Mutational analysis of a nanobody against an HPr family phosphocarrier protein

Target, an HPr family phosphocarrier protein from Eubacteriales: MIEIQVKINSTEEALRIVKEADKLDNDVDFMNGRVMVDAKSVIGVLSSDFSKPCKIVLLAERSDPGVETFIQTIQDNILKMEDTKR

Starting nanobody (VHH): DVQLVESGGGLVQPGGSLRLSCAASGRNFRDLPFGWFRQAPGKAREFVVAINRGGVTADAVSLEGRFTISRDNAKNTVYLQINSLRPEDTAVYYCASLGDSPSFDLEDPESYGYWGQGTLVTVSS

Backbone model:
Amino acid sequence: MIEIQVKINSTEEALRIVKEADKLDNDVDFMNGRVMVDAKSVIGVLSSDFSKPCKIVLLAERSDPGVETFIQTIQDNILKMEDTKR
Amino acid sequence: DVQLVESGGGLVQPGGSLRLSCAASGRNFRDLPFGWFRQAPGKAREFVVAINRGGVTADAVSLEGRFTISRDNAKNTVYLQINSLRPEDTAVYYCASLGDSPSFDLEDPESYGYWGQGTLVTVSS
């Protein structure tokens, strides 16, 4: 499980995260405080409050297909990352 | 390896401003997050402000926005602008760059693998 704290500064950045998450076979959750939505859901993510940092919960191992690419694509938005084995 | 050299420290009066510089070399500067930390005499090293590779910043809330980080990718240089200086800002200021660990927190000094030697800022009337 990989937990990523991101700061999203525009709708364009949010849509990029959704698009890149949708390429993964893994489950990807998007958290805004106590609210959790599917990170692959455009409506869910865009309905979130971006004024504060948000969290992406990626139910994957770093070695899973596409995961490293996903992290690299969003790297410019990352403030904290925690790689926890389940 | 990353090499970091701070400069711009000195003696300033309360209410003044100071700009510190951190020259970075060794790795592709554009790919590196950077942080500024400080250590006052007899105290633990504390987080001041950080900037990720995309220019997104995080700062210590207790410092009330008086500290601003910026980066100049063309000059391989990171800056710390310090405004409204107070005597309690007296410390050695360190520039740091993120280590190679897959887990990191830009506010956590243990996430940083490369450190400068520090530059002293003294604030006195």

The site centred on target residues Gln75 to Asp83, which ran from the end of a helix through Ile78 into a strand. The nanobody's CDR2 loop met the helix end and nearby Lys7, while its CDR3 loop lay along the strand and formed backbone hydrogen bonds with it. All structures and binding effects were predicted by computation, and none was measured. Residues were numbered sequentially along each chain, not by an antibody scheme. Each trial was built on and compared with the best design so far, termed the template.

Trial 1. Proline 102 in CDR3 was mutated to phenylalanine. The proline had only grazed target Arg62 and Met81. With the mutation in place, predicted affinity was much higher, and the variant became the template. Phe102 packed against target Ile2, Arg62, Ile71, Met81 and Asp83. The large ring probably buried a partly hydrophobic patch that proline had left uncovered.

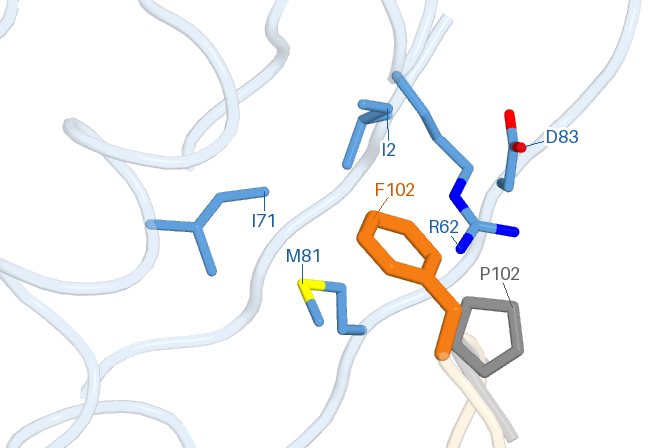
Proline 102 (gray) to phenylalanine (orange), with target Ile2, Arg62, Ile71, Met81 and Asp83 in blue. Dashes in these pictures mark polar contacts in a single prediction; the description keeps to bonds found in a majority of the models.

Trial 2. Phenylalanine 104 in CDR3 was mutated to aspartate. It had rested against target Ile78, Lys80 and Met81 and shared a backbone hydrogen bond with Met81. The computed affinity trailed that of the template by a wide margin. No reliable binding pose was obtained. A short, charged side chain presumably could not replace the ring's nonpolar packing and was costly to remove from water.

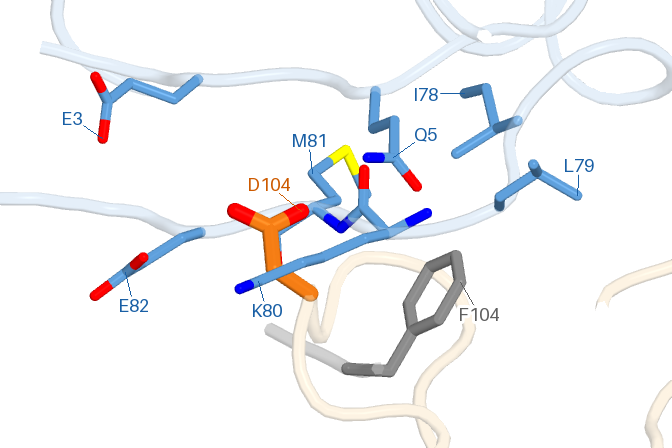
Phenylalanine 104 to aspartate, overlaid on the template's pose, with target residues including Ile78, Lys80 and Met81.

Trial 3. Phenylalanine 102, which covered the target patch around Ile2, Ile71 and Met81, was mutated to asparagine. This was a large loss for predicted binding. Asn102 retained contact only with target Asp83, suggesting that the value of the ring lay in covering the nonpolar part of the patch.

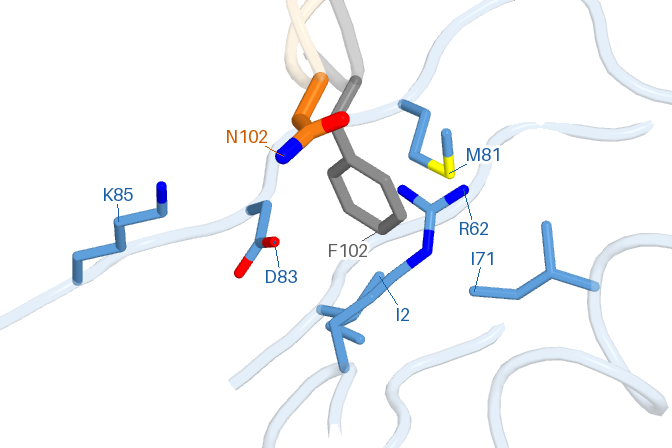
Phenylalanine 102 to asparagine, with target Ile2, Arg62, Ile71, Met81, Asp83 and Lys85.

Trial 4. Arginine 53 in CDR2 was mutated to glycine. The arginine had lain against the target helix, forming a hydrogen bond to Gln75 and a salt bridge with Asp76. Once glycine was in the sequence, modelled affinity was about the same, and the template was kept. Gly53 made only marginal contact with target Asp76. The arginine's interactions apparently contributed little overall, as is common when water competes for polar groups and a flexible side chain must be held still.

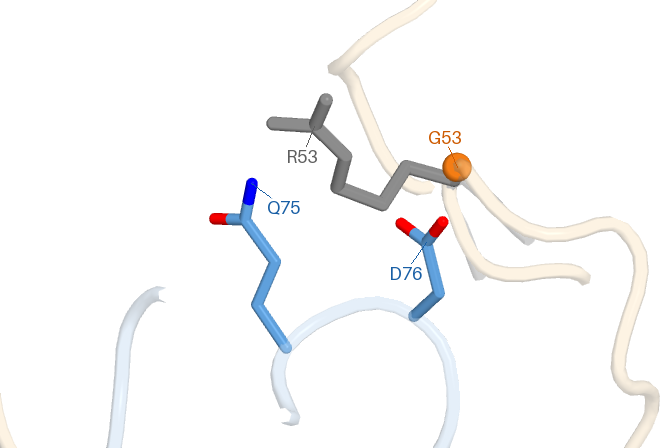
Arginine 53 to glycine, with target Gln75 and Asp76.

Trial 5. Two CDR3 mutations were combined, phenylalanine 102 to tyrosine and aspartate 105 to tyrosine. Phe102 had occupied the patch around target Ile71, and Asp105 had formed a salt bridge with target Lys80. The affinity predicted for the pair fell far short of the template's. The variant could not be placed on the target with confidence. The added hydroxyl at 102, the exchange of charge for bulk at 105, or both could have been responsible.

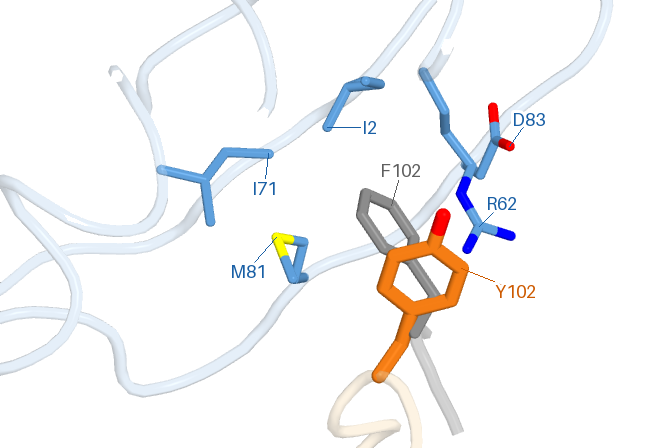
Phenylalanine 102 to tyrosine, overlaid on the template's pose, with target Ile2, Arg62, Ile71, Met81 and Asp83.

Trial 6. Glycine 54 in CDR2, which had only brushed target Asp76, was mutated to asparagine. The mutation was strongly unfavorable for predicted binding. Asn54 packed against Asp76 and hydrogen-bonded to it, but nanobody Asn52 lost its hydrogen bond to the backbone of target Ile78. The loop may have needed the small size or backbone freedom of glycine, so that a new contact came at the expense of the surrounding fit.

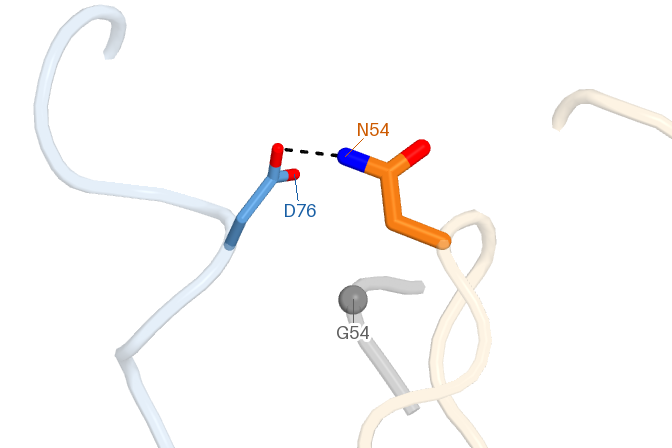
Glycine 54 to asparagine, with target Asp76.

Trial 7. Phenylalanine 102, whose ring reached target Ile2, Arg62, Ile71, Met81 and Asp83, was mutated to serine. With serine present, expected affinity was much lower. No dependable pose emerged. Like asparagine, serine was probably too small and polar to cover the patch.

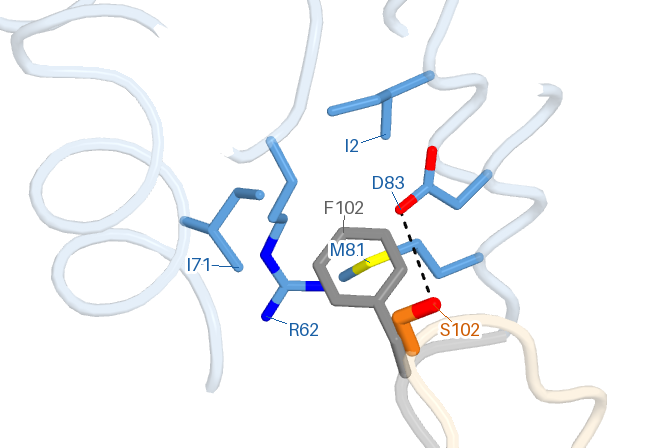
Phenylalanine 102 to serine, with target Ile2, Arg62, Ile71, Met81 and Asp83.

Trial 8. Phenylalanine 102 was mutated to leucine, exchanging the aromatic ring on the same target patch for an aliphatic side chain. The predicted affinity lay far below that of the template. The binding geometry was uncertain, so no contacts could be assigned. Hydrophobicity alone appeared insufficient here, and the reach or flat shape of the ring probably also mattered.

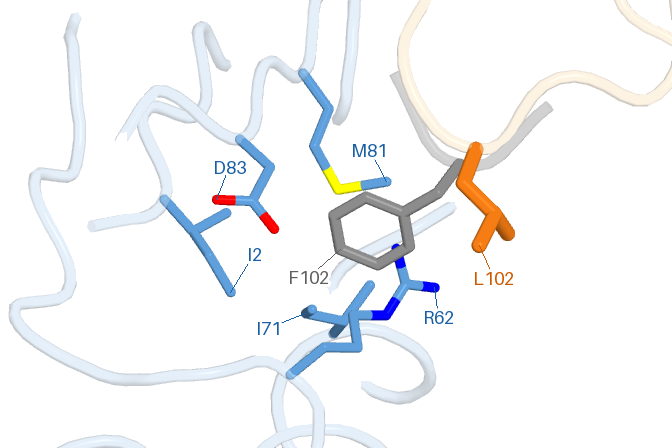
Phenylalanine 102 to leucine, with target Ile2, Arg62, Ile71, Met81 and Asp83.

Trial 9. Leucine 106 in CDR3 was mutated to alanine. It had packed against target Leu79, and the two backbones had been hydrogen-bonded. This was a major setback for modelled binding. The variant had no well-defined pose. Because alanine can form the same backbone bond, the likely cause was loss of the side-chain packing that supported the pairing with the strand.

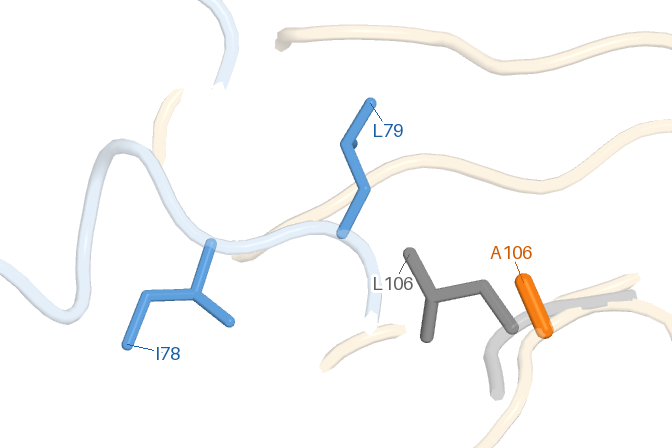
Leucine 106 to alanine, overlaid on the template's pose, with target Ile78 and Leu79.

Trial 10. Arginine 53, the polar partner of target Gln75 and Asp76, was mutated to methionine. After the substitution, computed affinity was essentially unchanged, and the mutation was not carried forward. Met53 lay against Gln75 without the hydrogen bond or the salt bridge. Together with the glycine result, this suggested that the position did not require a positive charge.

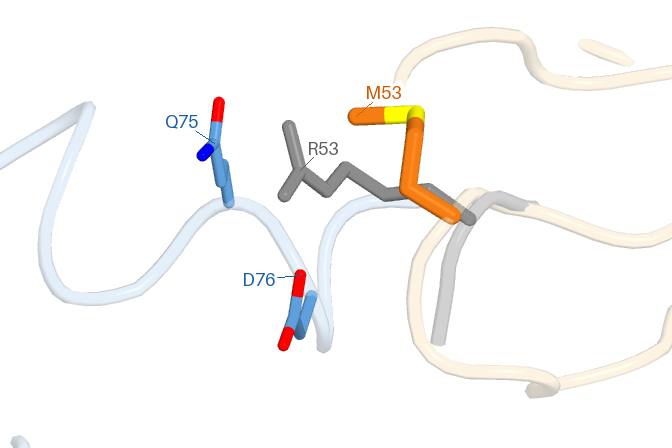
Arginine 53 to methionine, with target Gln75 and Asp76.

Trial 11. Phenylalanine 104, seated against target Ile78, Lys80 and Met81, was mutated to tyrosine. The predicted affinity roughly equalled that of the template, which was retained. Tyr104 preserved the same packing and the backbone hydrogen bond with Met81. Set beside the aspartate result, this indicated that the ring was probably the useful feature and that there was room for a hydroxyl.

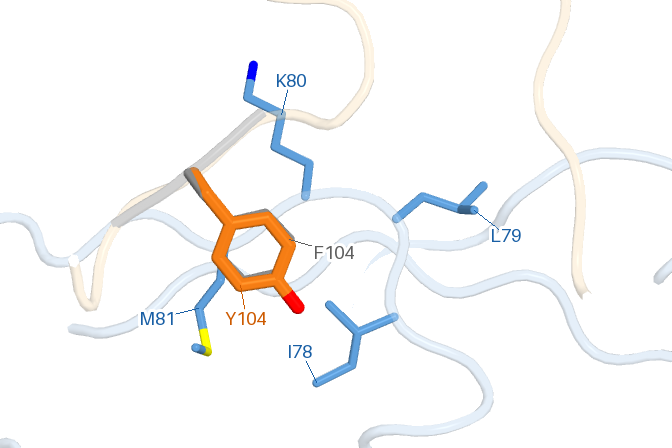
Phenylalanine 104 to tyrosine, with target Ile78, Leu79, Lys80 and Met81.

Trial 12. Valine 56 in CDR2 was mutated to tyrosine. In the template it had touched target Lys7 and Leu79. The mutation was about neutral for predicted binding and was not adopted. Tyr56 instead contacted target Asn9 and hydrogen-bonded to target Glu13, while nanobody Asn52 gained contact with Leu79. One set of interactions seemed to have been traded for another of similar worth.

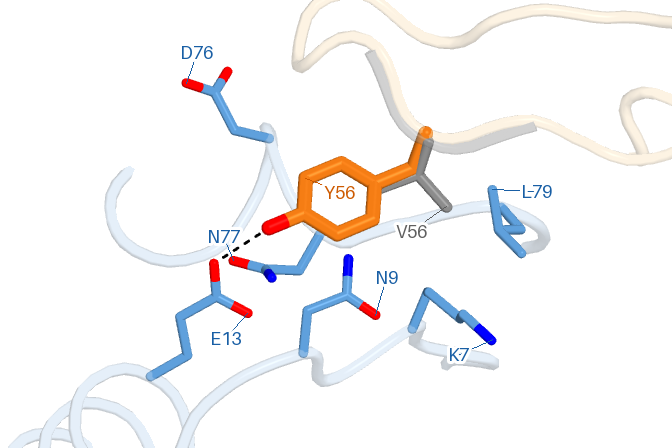
Valine 56 to tyrosine, with target residues including Lys7, Asn9, Glu13 and Leu79.

Trial 13. Aspartate 105, which lay against target Lys80 and formed a salt bridge with it, was mutated to glutamine. Once glutamine was introduced, predicted affinity dropped sharply. Gln105 still touched Lys80, but the neutral amide could not form an ion pair. Loss of the negative charge beside the lysine was the most likely cause.

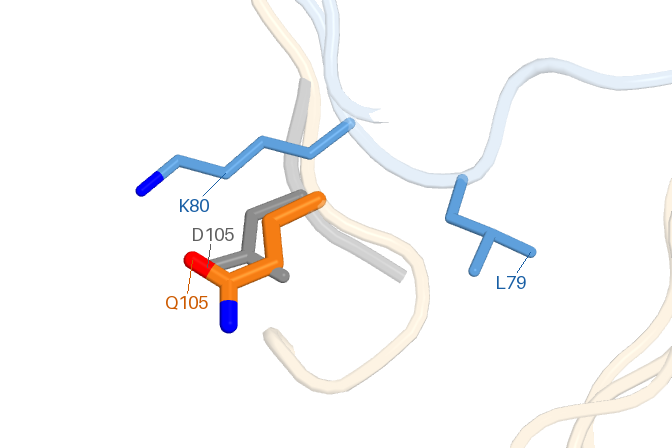
Aspartate 105 to glutamine, with target Leu79 and Lys80.

Trial 14. Phenylalanine 102 to methionine was combined with aspartate 105 to tryptophan. The original residues had engaged the target's hydrophobic patch and its Lys80, respectively. The computed affinity lagged far behind the template's. No trustworthy model of the complex resulted. The variant lacked both the ring at 102 and the charge at 105, and the effects of the two mutations could not be separated.

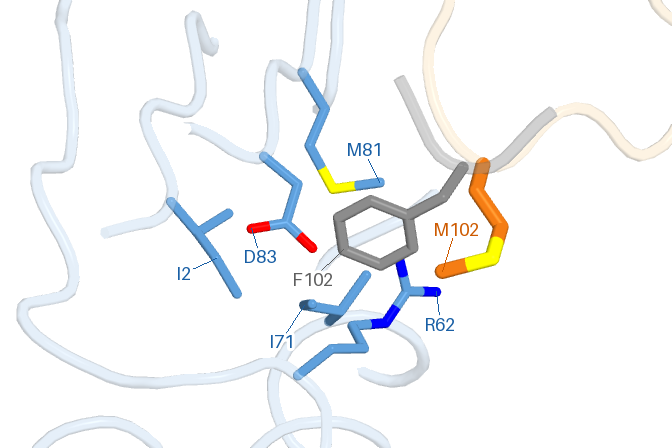
Phenylalanine 102 to methionine, with target Ile2, Arg62, Ile71, Met81 and Asp83.

Trial 15. Aspartate 105, the salt-bridge partner of target Lys80, was mutated to tyrosine on its own. This was a heavy loss for predicted binding. The pose was again unresolved, and the missing charge, perhaps compounded by the bulky ring, was a plausible cause. Since this mutation alone was enough to produce an outcome like that of trial 5, the effect of tyrosine at 102 remained unknown.

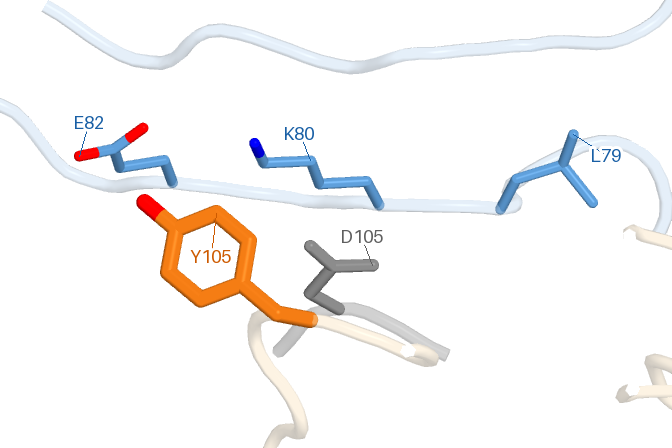
Aspartate 105 to tyrosine, overlaid on the template's pose, with target Leu79, Lys80 and Glu82.

Trial 16. Serine 103 in CDR3, which hydrogen-bonded to the backbone of target Asp83, was mutated to glutamate. With glutamate in the sequence, predicted affinity was higher, and this variant, which also carried Phe102, became the template. Glu103 kept the hydrogen bond and added packing against target Glu82 and Asp83, while nanobody Phe104 gained contact with target Leu79. As Glu82 and Asp83 were themselves acidic, the gain more plausibly came from the longer side chain's packing than from charge attraction.

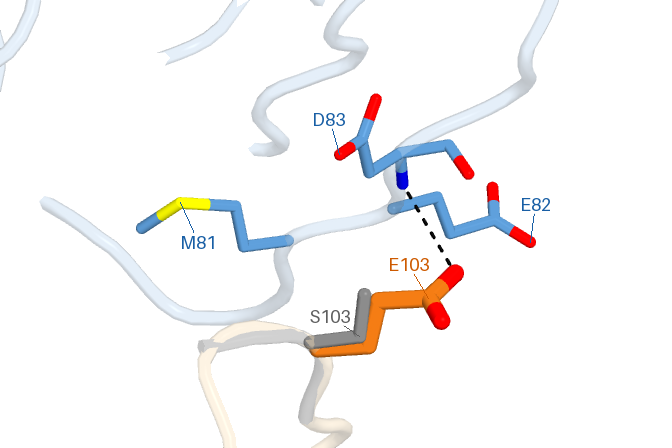
Serine 103 to glutamate, with target Met81, Glu82 and Asp83.

Trial 17. Two CDR2 mutations were made together, asparagine 52 to glutamine and arginine 53 to threonine. Asn52 had hydrogen-bonded to the backbone of target Asp76 and Ile78, and Arg53 had engaged target Gln75 and Asp76. The predicted affinity far exceeded that of the template, and both mutations were carried forward. Gln52 bonded to the backbone of Gln75 and Ile78 and packed against Asp76, whereas Thr53 scarcely reached the target. Elsewhere in the loop, Gly54 gained a backbone hydrogen bond to target Asp76, Val56 came to rest against that residue, and Thr57 gained a backbone hydrogen bond to target Lys7. The pair appeared to let CDR2 settle more closely onto the target, although neither mutation was tested alone.

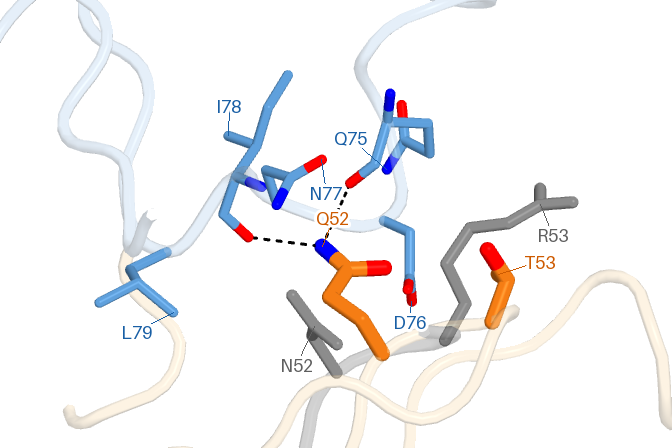
Asparagine 52 to glutamine and arginine 53 to threonine, with target Gln75, Asp76, Asn77, Ile78 and Leu79.

Trial 18. Aspartate 105, still paired with target Lys80, was mutated to glutamate. The change was approximately neutral for modelled binding, and aspartate was kept. Glu105 touched Lys80 without a salt bridge, and nanobody Phe104 lost its contact with that lysine. These contacts did not explain why glutamate was tolerated when the similarly sized glutamine, on an earlier template, was not. A negative charge near Lys80 may have sufficed even without a close ion pair.

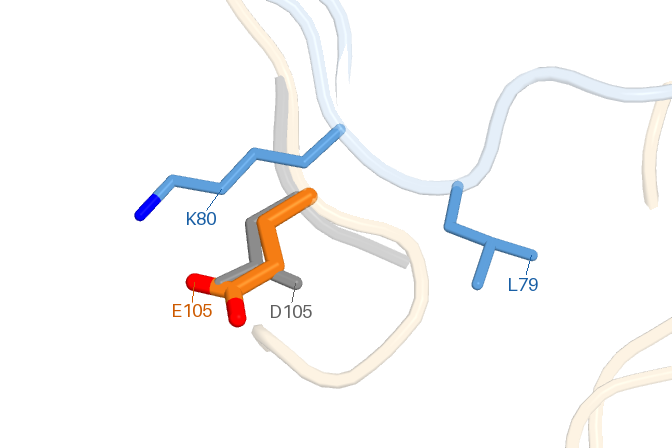
Aspartate 105 to glutamate, with target Leu79 and Lys80.

Trial 19. Threonine 57 in CDR2, whose backbone hydrogen-bonded to target Lys7, was mutated to lysine. With lysine in place, expected affinity was about the same, and the template was retained. Lys57 made the same bond. The identity of the side chain probably mattered little because the contact ran through the main chain.

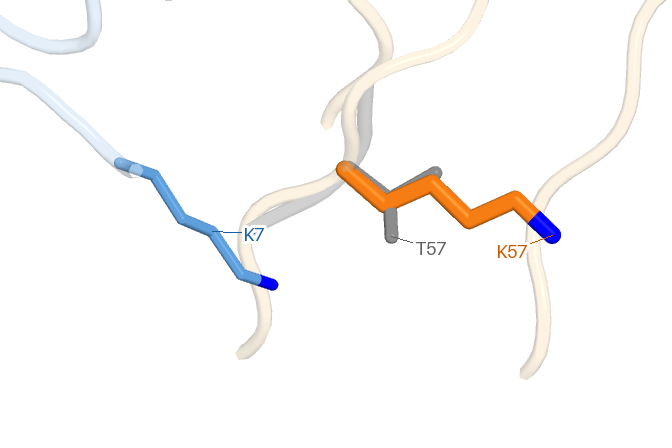
Threonine 57 to lysine, with target Lys7.

The best design overall was that of trial 17. It carried proline 102 to phenylalanine, serine 103 to glutamate, asparagine 52 to glutamine and arginine 53 to threonine. It was predicted to bind far better than the starting nanobody, and its interface was modelled with confidence.

Final nanobody: DVQLVESGGGLVQPGGSLRLSCAASGRNFRDLPFGWFRQAPGKAREFVVAIQTGGVTADAVSLEGRFTISRDNAKNTVYLQINSLRPEDTAVYYCASLGDSFEFDLEDPESYGYWGQGTLVTVSS

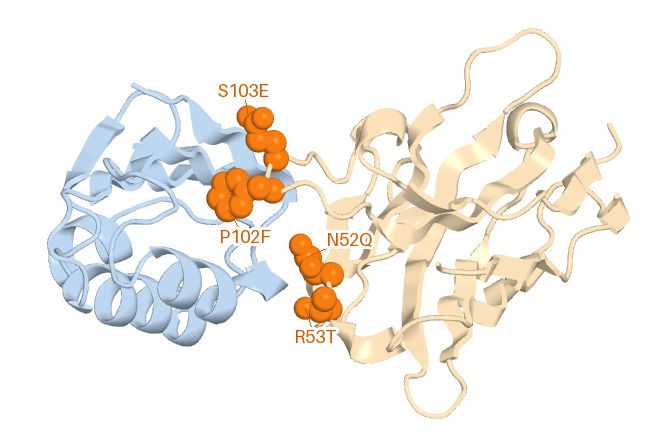
The final complex, with the target in pale blue, the nanobody in pale orange and the side chains that differ from the start as orange spheres.

The predictions favored a binder whose CDR3 paired with the target strand through the backbone at positions 104 and 106 and supported that pairing with well-matched side chains. Position 102 called for phenylalanine over target Ile2, Ile71 and Met81. Position 104 needed an aromatic ring, either phenylalanine or tyrosine, against target Ile78, Lys80 and Met81. An acidic residue was preferred at 105, beside target Lys80, and leucine at 106, against target Leu79. Glutamate at 103 gave a smaller predicted gain alongside target Glu82 and Asp83.

In CDR2, the predictions favored Gln52 together with Thr53, and glycine at 54. In the final model, Gln52 bonded to the target backbone at the helix end, while the main chain of nanobody residues 54 to 56 bonded to target Asp76 and that of residue 57 to target Lys7. Positions 53, 56 and 57 tolerated the single substitutions tried. The changes to avoid, according to the predictions, were a small polar residue or leucine at 102, aspartate at 104, an uncharged residue at 105, truncation to alanine at 106, and asparagine at 54.